Student: The target is a nuclear transport factor 2 family protein from Sneathiella.

Target sequence: MKATPSEETCKQYISFFENLSPETVSDLDQLTTENLYFEDPFNRLQSRSKVIELFSTMFDHLEKPKFSVNTVFWDDEKQSAVLKWEFDATSKKLGAVHIRGVSELLFNENGLIHTHVDYWDSSLYFFEKIPVLGTLIRWIKRPLRLS

Starting binder: DSELEEFLEEVAENPEEAAELIFQLDMMIDAVKLNADDFSEDEFRETISDLEEIKKEFLKMYEESR

Computed backbone of the complex, before any changes:
């Protein structure tokens, strides 16, 4: 069975994340649109270059970050994929970090990823209630805007 | 804030939770820095300062709980 452009990009994206390193982060350019929308519990970015910068900063705090994609769910009608993954790393300050999550990916007609939304368990629900962090919380939860 | 302090103390008792919390605080700090233009200068400095203070207070609690 022949892979579609979106299926081929998804396979390469999984490989990109499973082999993430400081030297390969810019390979995101090959798989995504320039105005890539990226969202996770703390970030809402509408720029591939900012997403590359975000991924690069991970190495400032973590050693040996490793994504393992365990399951891929594909939706032909919506041109989307959902990845179930685990993330393991070592905090430079404290030790082992382990996170489980899900990524929603949306592809354009050429097979490039234009939307990547990460869902993983965070302490955001607690931080929402801390008055001193009000400005940060409002910023994290800002509505998506089209420029 | 006593609710914040109670939360941090609870997390400090578990090394895995502590590592995850520091990771999350670092991610929040990095997100603010990456998007500095979304903040006024005063908002930016206050937000970074508050996050760094929380992180510093937590690390102190973590070391004391060992």
């Amino acid at each position: 069975m022949k892979a579609t452009p979106s299926e081929e990009t998804c396979k390469q994206y999984i490989s990109f994340f499973e082999n993430l390193s400081p030297e390969t982060v810019s390979d995101l350019d090959q798989l995504t649109t320039e105005n890539l929308y990226f969202e996770d519990p703390f970030n809402r970015l509408q720029s591939r270059s900012k997403v590359i910068e975000l991924f690069s900063t991970m190495f400032d705090h973590l050693e040996k970050p490793k994504f393992s994609v365990n399951t891929v769910f594909w939706d032909d009608e919506k041109q989307s994929a959902v990845l179930k993954w685990e993330f393991d790393a070592t905090s430079k300050k404290l030790g082992a970090v382990h996170i489980r999550g899900v990524s929603e990916l949306l592809f354009n007609e050429n097979g490039l990823i234009h939307t990547h939304v990460d869902y993983w368990d965070s302490s955001l629900y607690f931080f929402e209630k801390i008055p001193v962090l009000g400005t940060l919380i409002r910023w994290i939860k800002r509505p998506l805007r089209l420029s | 804030d006593s609710e914040l302090e109670e939360f941090l103390e609870e997390v400090a008792e578990n090394p895995e939770e502590a590592a995850e919390l520091i990771f999350q605080l670092d991610m929040m700090i990095d997100a603010v820095k990456l998007n500095a233009d979304d903040f006024s200068e005063d908002e930016f400095r206050e937000t970074i300062s508050d996050l760094e203070e929380i992180k510093k207070e937590f690390l102190k609690m973590y070391e004391e709980s060992r």

Tutor: Every structure and effect on binding here is a computational prediction, not a measurement.

Student: What does Phe7 to Trp do in the binder's first helix?

Tutor: Predicted affinity is higher, so this becomes the running best. Phe7 lies against the target's Phe126, and the larger Trp also reaches Ser123, probably covering more surface. The binder's Glu3 gains a hydrogen bond to the target's Tyr125 and a salt bridge to Lys129, while binder Gln24 adds a hydrogen bond to Ser123.

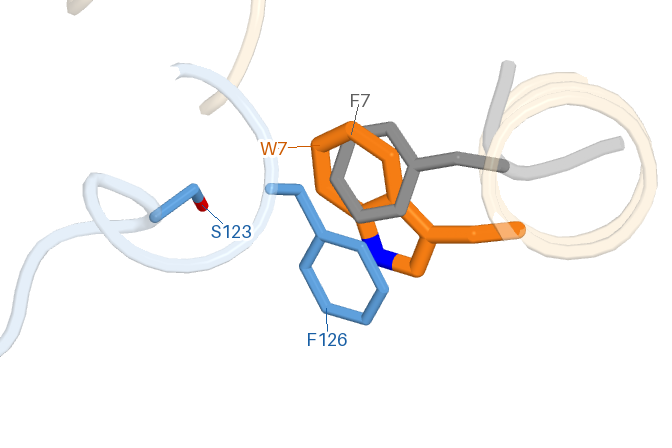
Phe7 to Trp beside Ser123 and Phe126, with the old side chain gray, the new one orange and target residues blue. In every panel, a dashed line is a polar contact in that particular model; a bond that most other predictions lack is treated as absent in the text.

Student: What about Met28 to Phe in the second helix, with Phe39 to Leu in the following loop?

Tutor: The modelled interaction gets much weaker. Met28 nestles among the target's Phe42, Phe127, Leu136 and Ile140. Phe keeps the aromatic pair but trades the others for Leu133 and Ile137, and Leu39 loses the target's Trp139. A flexible Met may fit better, though either replacement could be responsible.

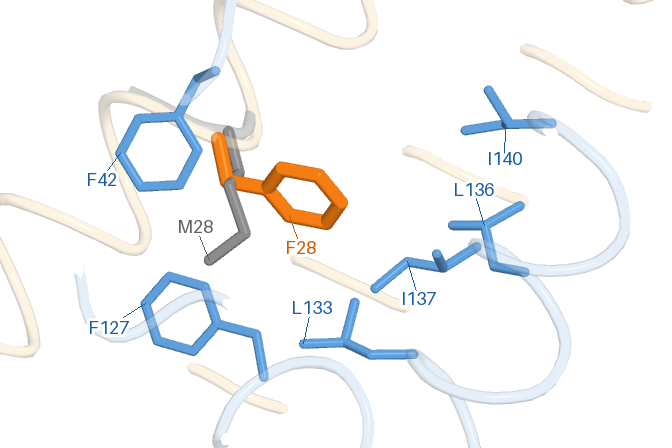
Met28 to Phe among target Phe42, Phe127, Leu133, Leu136, Ile137 and Ile140.

Student: And Glu3 to His, in the first helix?

Tutor: This variant is less likely to bind, by the model. The bonds to the target's Tyr125 and Lys129 disappear, presumably because His lacks the negative charge.

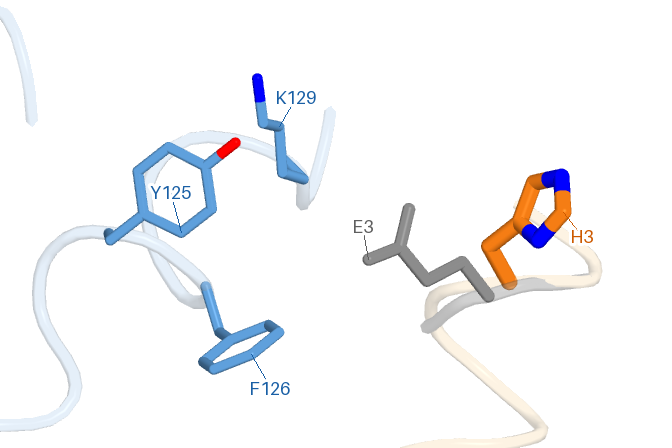
Glu3 to His near target Tyr125, Phe126 and Lys129.

Student: How do Ala31 to Arg and Leu34 to Ala fare in the second helix?

Tutor: Predicted affinity is far lower, and the binder has no reliable placement. Ala31 normally touches the target's Trp139, and Leu34 meets Leu45, Lys50, Glu53 and Leu54. Arg may crowd the first site, or Ala may underfill the second.

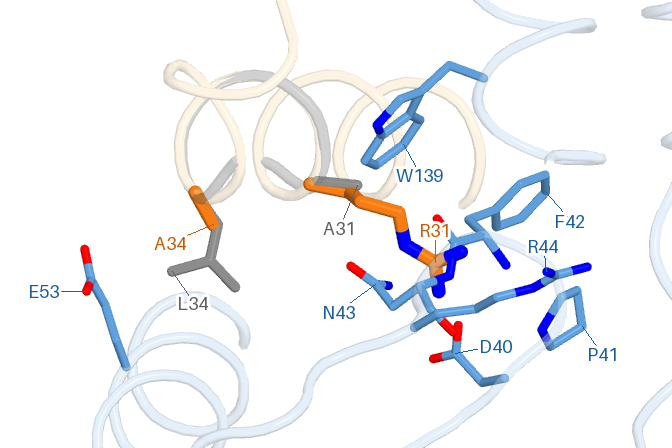
Ala31 to Arg and Leu34 to Ala, overlaid on the earlier pose near target Phe42, Glu53 and Trp139.

Student: What happens with Gln24 to His, in the same helix?

Tutor: The modelled interaction weakens sharply. Gln24 fits against the target's Phe42, Trp120, Ser122 and Phe127 and hydrogen-bonds to Ser123, including its backbone. His keeps Phe42 but shifts to Phe126 and bonds to Asp121. Its ring apparently cannot reproduce the amide's geometry.

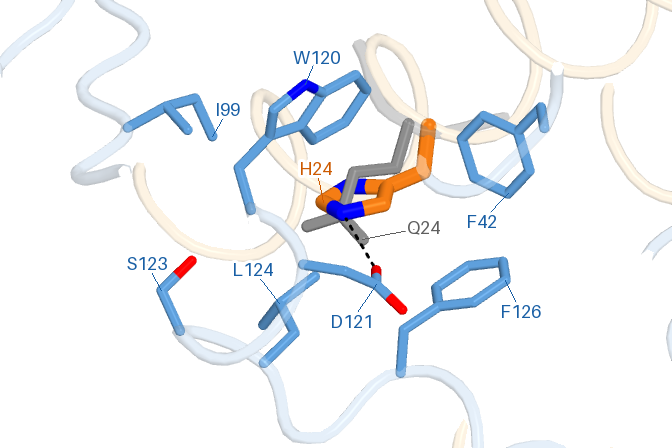
Gln24 to His among target Phe42, Trp120, Asp121, Ser123 and Phe126.

Student: Suppose Ala18 goes to Val in the second helix, and Phe39 to Asp?

Tutor: By the model, binding is much less likely, and the complex cannot be placed with confidence. Ala18 only grazes the target's Leu94, whereas Phe39 rests on Trp139. Swapping that ring for a charge is a plausible cost, but this pair cannot isolate it.

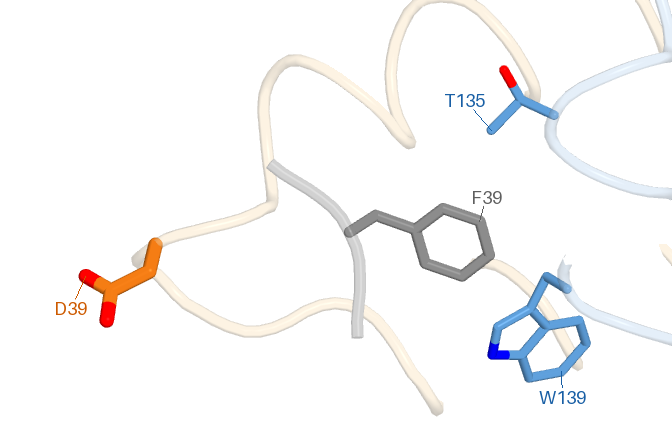
Phe39 to Asp, overlaid on the earlier pose beside target Thr135 and Trp139.

Student: What about Leu34 to Gln, with Leu59 to Arg in the third helix?

Tutor: Predicted affinity falls a long way. Gln34 keeps the target's Glu53 and Leu54 but loses Leu45 and Lys50. Arg59 leaves the target's Leu94 and sits beside the similarly charged Lys93. Lost nonpolar contact and repulsion could both contribute.

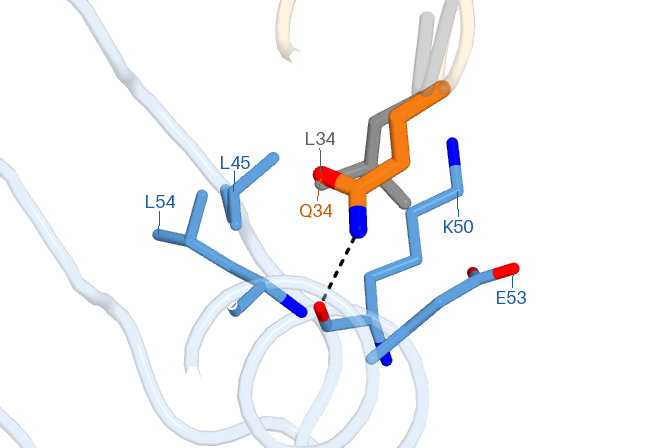
Leu34 to Gln beside target Leu45, Lys50, Glu53 and Leu54.

Student: And Ala18 to Val alone?

Tutor: The modelled interaction is weaker. The faint touch on the target's Leu94 is gone, and the binder's Gln24 and Asp30 each lose a hydrogen bond. Branched Val may sit poorly in this helix. The drop is smaller than with Asp39 included, suggesting that Asp adds its own penalty.

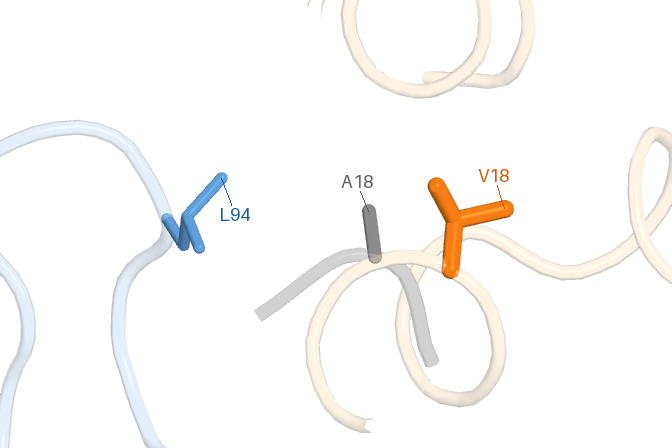
Ala18 to Val near target Leu94.

Student: How about Phe23 to Arg and Asp26 to Glu, both in the second helix?

Tutor: The pair is far less likely to bind, by the model, and yields no dependable pose. Phe23 lies against the target's Leu62 and Ile99, and Asp26 against His61. Burying Arg in that greasy patch could be costly, though the longer Glu may matter too.

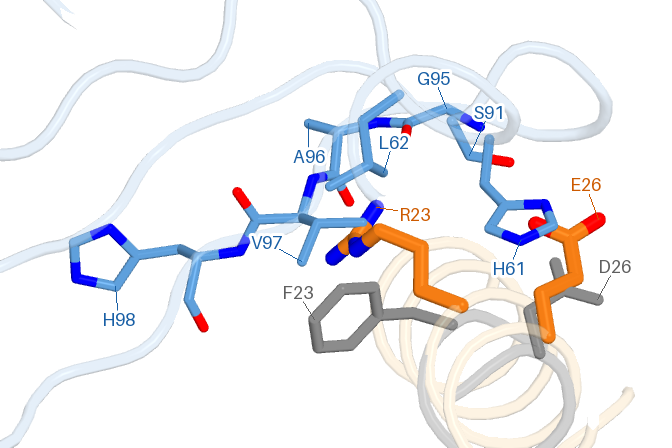
Phe23 to Arg and Asp26 to Glu, overlaid on the earlier pose near target His61, Leu62 and Val97.

Student: What does Glu3 to Tyr do?

Tutor: It lowers predicted affinity. Like His, Tyr finds no lasting contact, so a ring seems no substitute for a carboxylate facing the target's Tyr125 and Lys129.

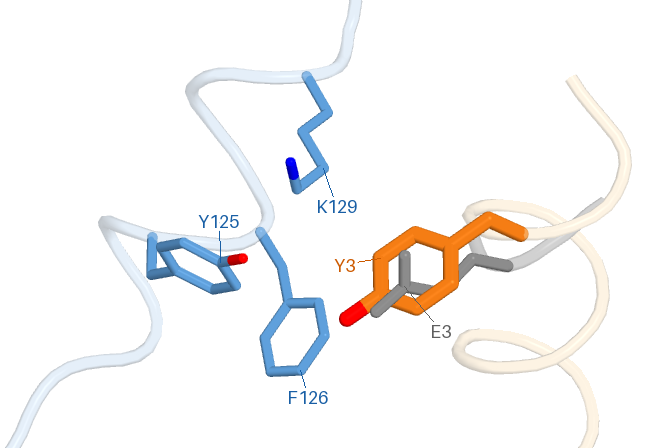
Glu3 to Tyr near target Tyr125, Phe126 and Lys129.

Student: And Asp26 to Leu?

Tutor: The modelled interaction becomes much weaker. Contact with the target's His61 vanishes, as do the bonds from the binder's Glu3. Leu resembles Asp in shape, so polarity is probably what matters here.

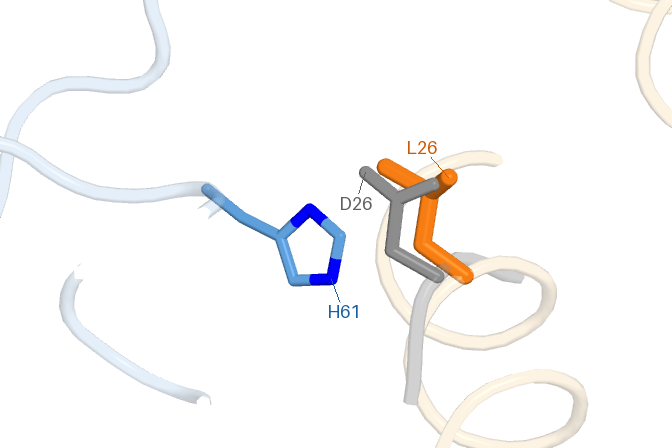
Asp26 to Leu near target His61.

Student: What comes of Leu21 to Phe, in the second helix?

Tutor: Predicted affinity is much lower. Both residues touch the target's Phe127, so that contact doesn't explain it. Farther along, binder Asp30 loses packing against the target's His61 and binder Leu34 against Leu45, hinting that the extra bulk shifts the helix.

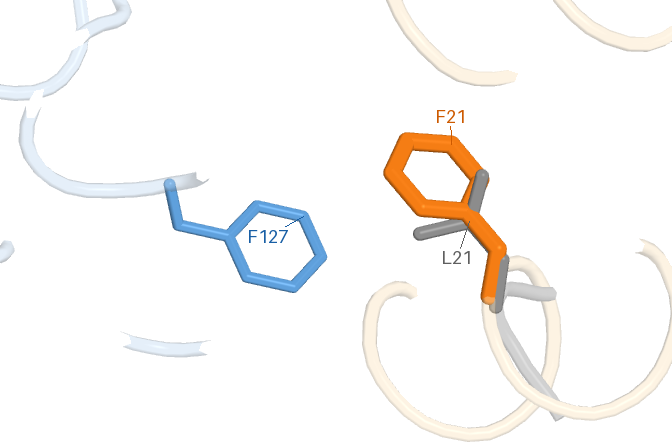
Leu21 to Phe beside target Phe127.

Student: And nearby, Ala19 to Gln?

Tutor: Binding becomes far less likely, by the model, with no convincing arrangement of the complex. Ala19 sits against the target's Leu94 and Gly95, where there may be room for little more than a methyl group.

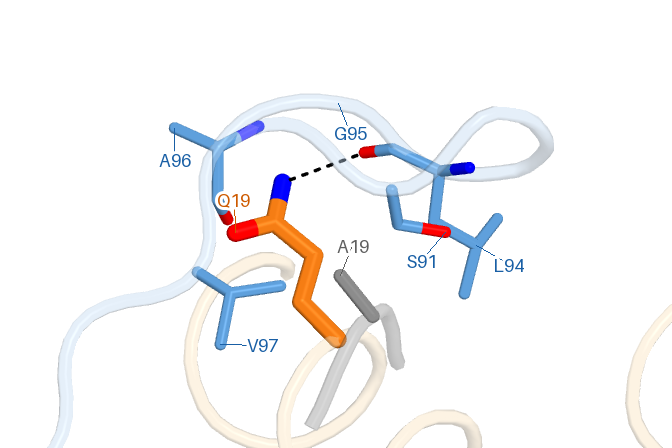
Ala19 to Gln near target Leu94, Gly95 and Val97.

Student: What about Phe23 to Leu with Leu34 to Val?

Tutor: The modelled interaction gets stronger, and both replacements join the running best. Leu23 keeps the target's Leu62 but gives up Ile99, while Val34 retains all of Leu34's partners. Smaller nonpolar side chains may let the helix settle better, but the contacts show no obvious gain, and neither replacement can be credited alone.

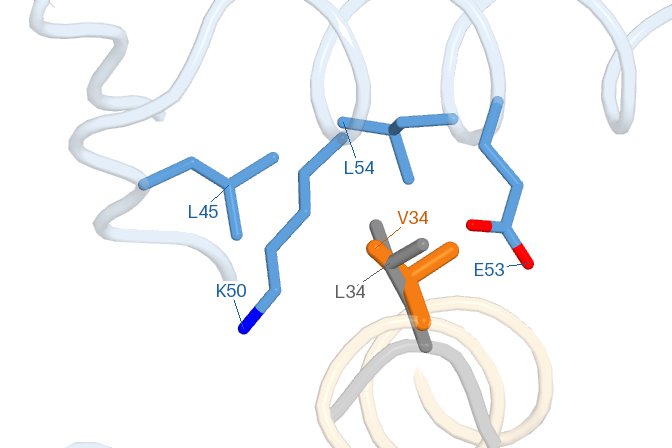
Leu34 to Val beside target Leu45, Lys50, Glu53 and Leu54.

Student: How does Phe39 to His fare?

Tutor: Predicted affinity drops steeply. His fails to stay against the target's Trp139, and the binder's distant Glu3 also loses contacts. Together with the Leu and Asp variants, this suggests the loop needs a large nonpolar ring.

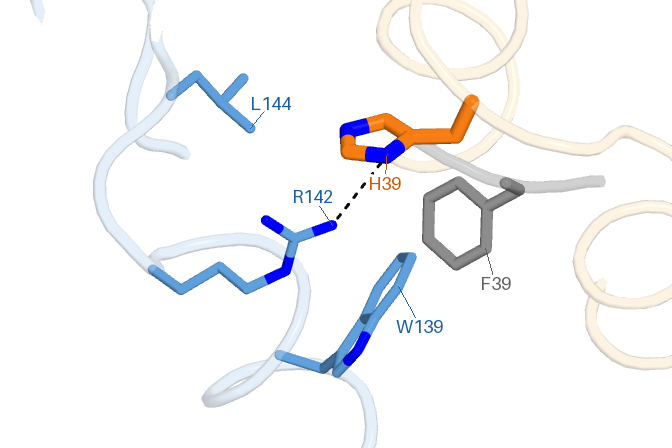
Phe39 to His near target Trp139, Arg142 and Leu144, with the old binder overlaid on the new pose.

Student: And Glu3 to Lys?

Tutor: By the model, it is less likely to bind. Lys loses the target's Tyr125, Phe126 and Lys129. Repulsion is possible, but His and Tyr also fall short, so the missing acid is the simpler explanation.

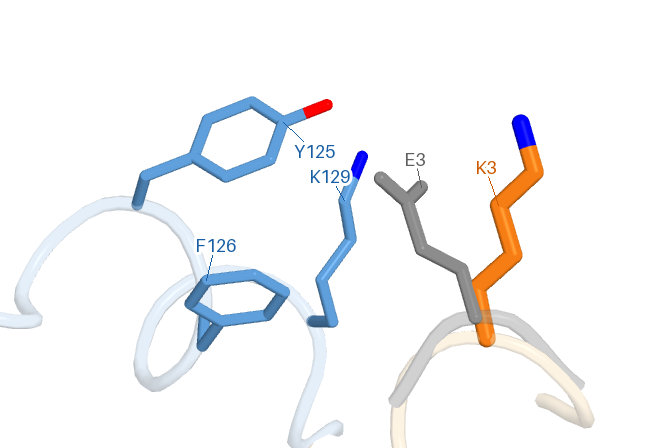
Glu3 to Lys near target Tyr125, Phe126 and Lys129.

Student: What happens with Leu25 to Pro, midway along the second helix?

Tutor: The modelled interaction is far weaker, and the binder's position becomes uncertain. Leu25 normally leans on the target's Phe127. Pro cannot donate a backbone hydrogen bond, so it probably distorts the main binding helix.

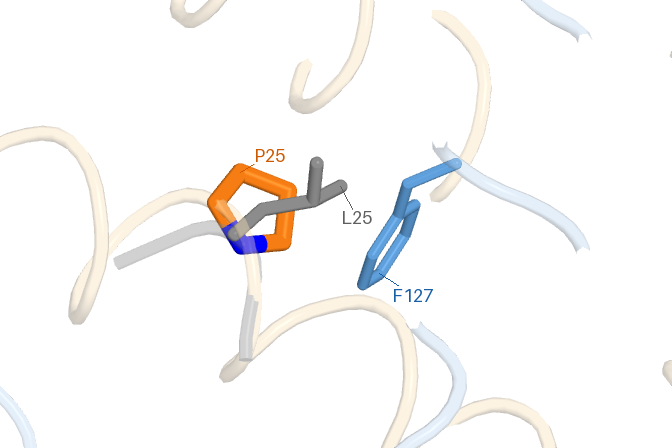
Leu25 to Pro, overlaid on the earlier pose beside target Phe127.

Student: How about Ala31 to Gly, with Leu51 to Tyr in the third helix?

Tutor: Predicted affinity is much lower. Gly31 loses the target's Trp139 and only brushes Asn43 and Leu54, while Tyr51 keeps Leu133 and Leu136. Gly may loosen its helix, or Tyr may be too bulky and polar for those leucines.

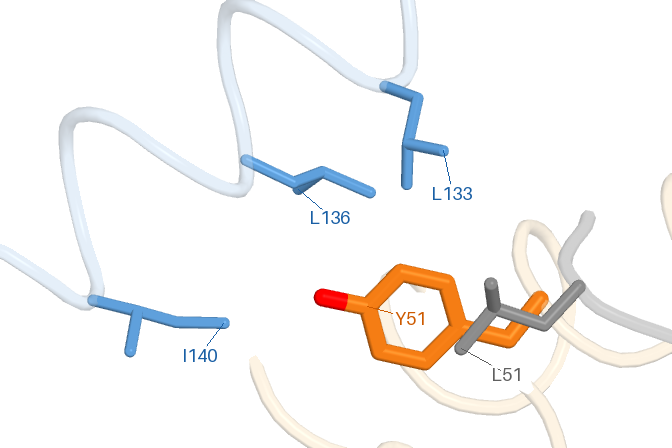
Leu51 to Tyr beside target Leu133, Leu136 and Ile140.

Student: And Glu20 to Asn, in the second helix?

Tutor: This variant is more likely to bind, by the model, and becomes the running best. Glu20 skims the target's Val97 and His98, and Asn also skims Ile99. Binder Glu3 gains packing against the target's Lys129, while binder Asp26 loses a hydrogen bond to His61. A shorter, neutral residue may suit this edge, though such light contacts explain little.

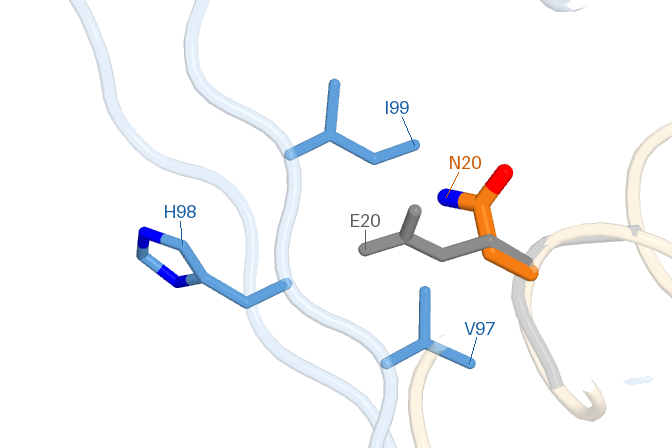
Glu20 to Asn near target Val97, His98 and Ile99.

Student: Which design is best overall?

Tutor: That last one, carrying Phe7 to Trp, Glu20 to Asn, Phe23 to Leu and Leu34 to Val. Its predicted affinity is far higher than the starting binder's, and its interface is modelled with confidence.

Final binder: DSELEEWLEEVAENPEEAANLILQLDMMIDAVKVNADDFSEDEFRETISDLEEIKKEFLKMYEESR

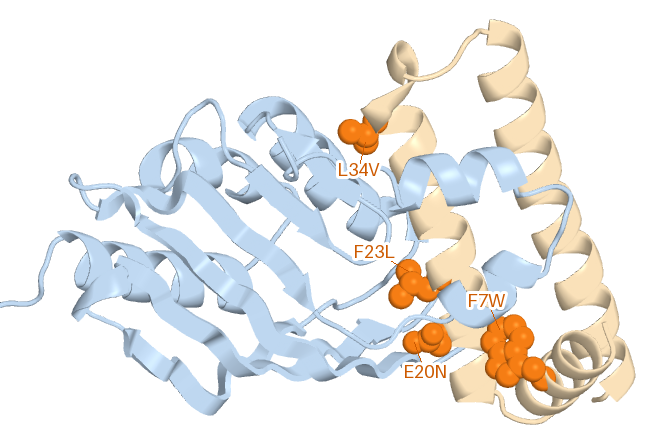
The final complex, with the target pale blue, the binder pale orange and side chains that differ from the start as orange spheres.

Student: So what does this target want from a binder?

Tutor: The predictions favor an unbroken second helix carrying most of the interface. On the binder, Leu21, Leu25, Met27 and Met28 cover the target's hydrophobic patch of Phe42, Trp120 and Phe127. Binder Gln24 bonds to the target's Ser123, while Asp26 and Asp30 face His61. Binder positions 18, 19 and 31 appear to suit Ala, position 20 Asn, and positions 23 and 34 modest nonpolar side chains.

Around that helix, they favor binder Glu3 by the target's Tyr125 and Lys129, Trp7 on Phe126, and Phe39 on Trp139. The third helix supplies Leu51 and Leu59 against the target's leucines. They disfavor extra bulk at binder positions 19 and 21, Pro within the helix, and losing the polar groups at 3, 24 and 26. Less certainly, since these come from paired replacements, they argue against Arg in nonpolar sites or beside the target's Lys93.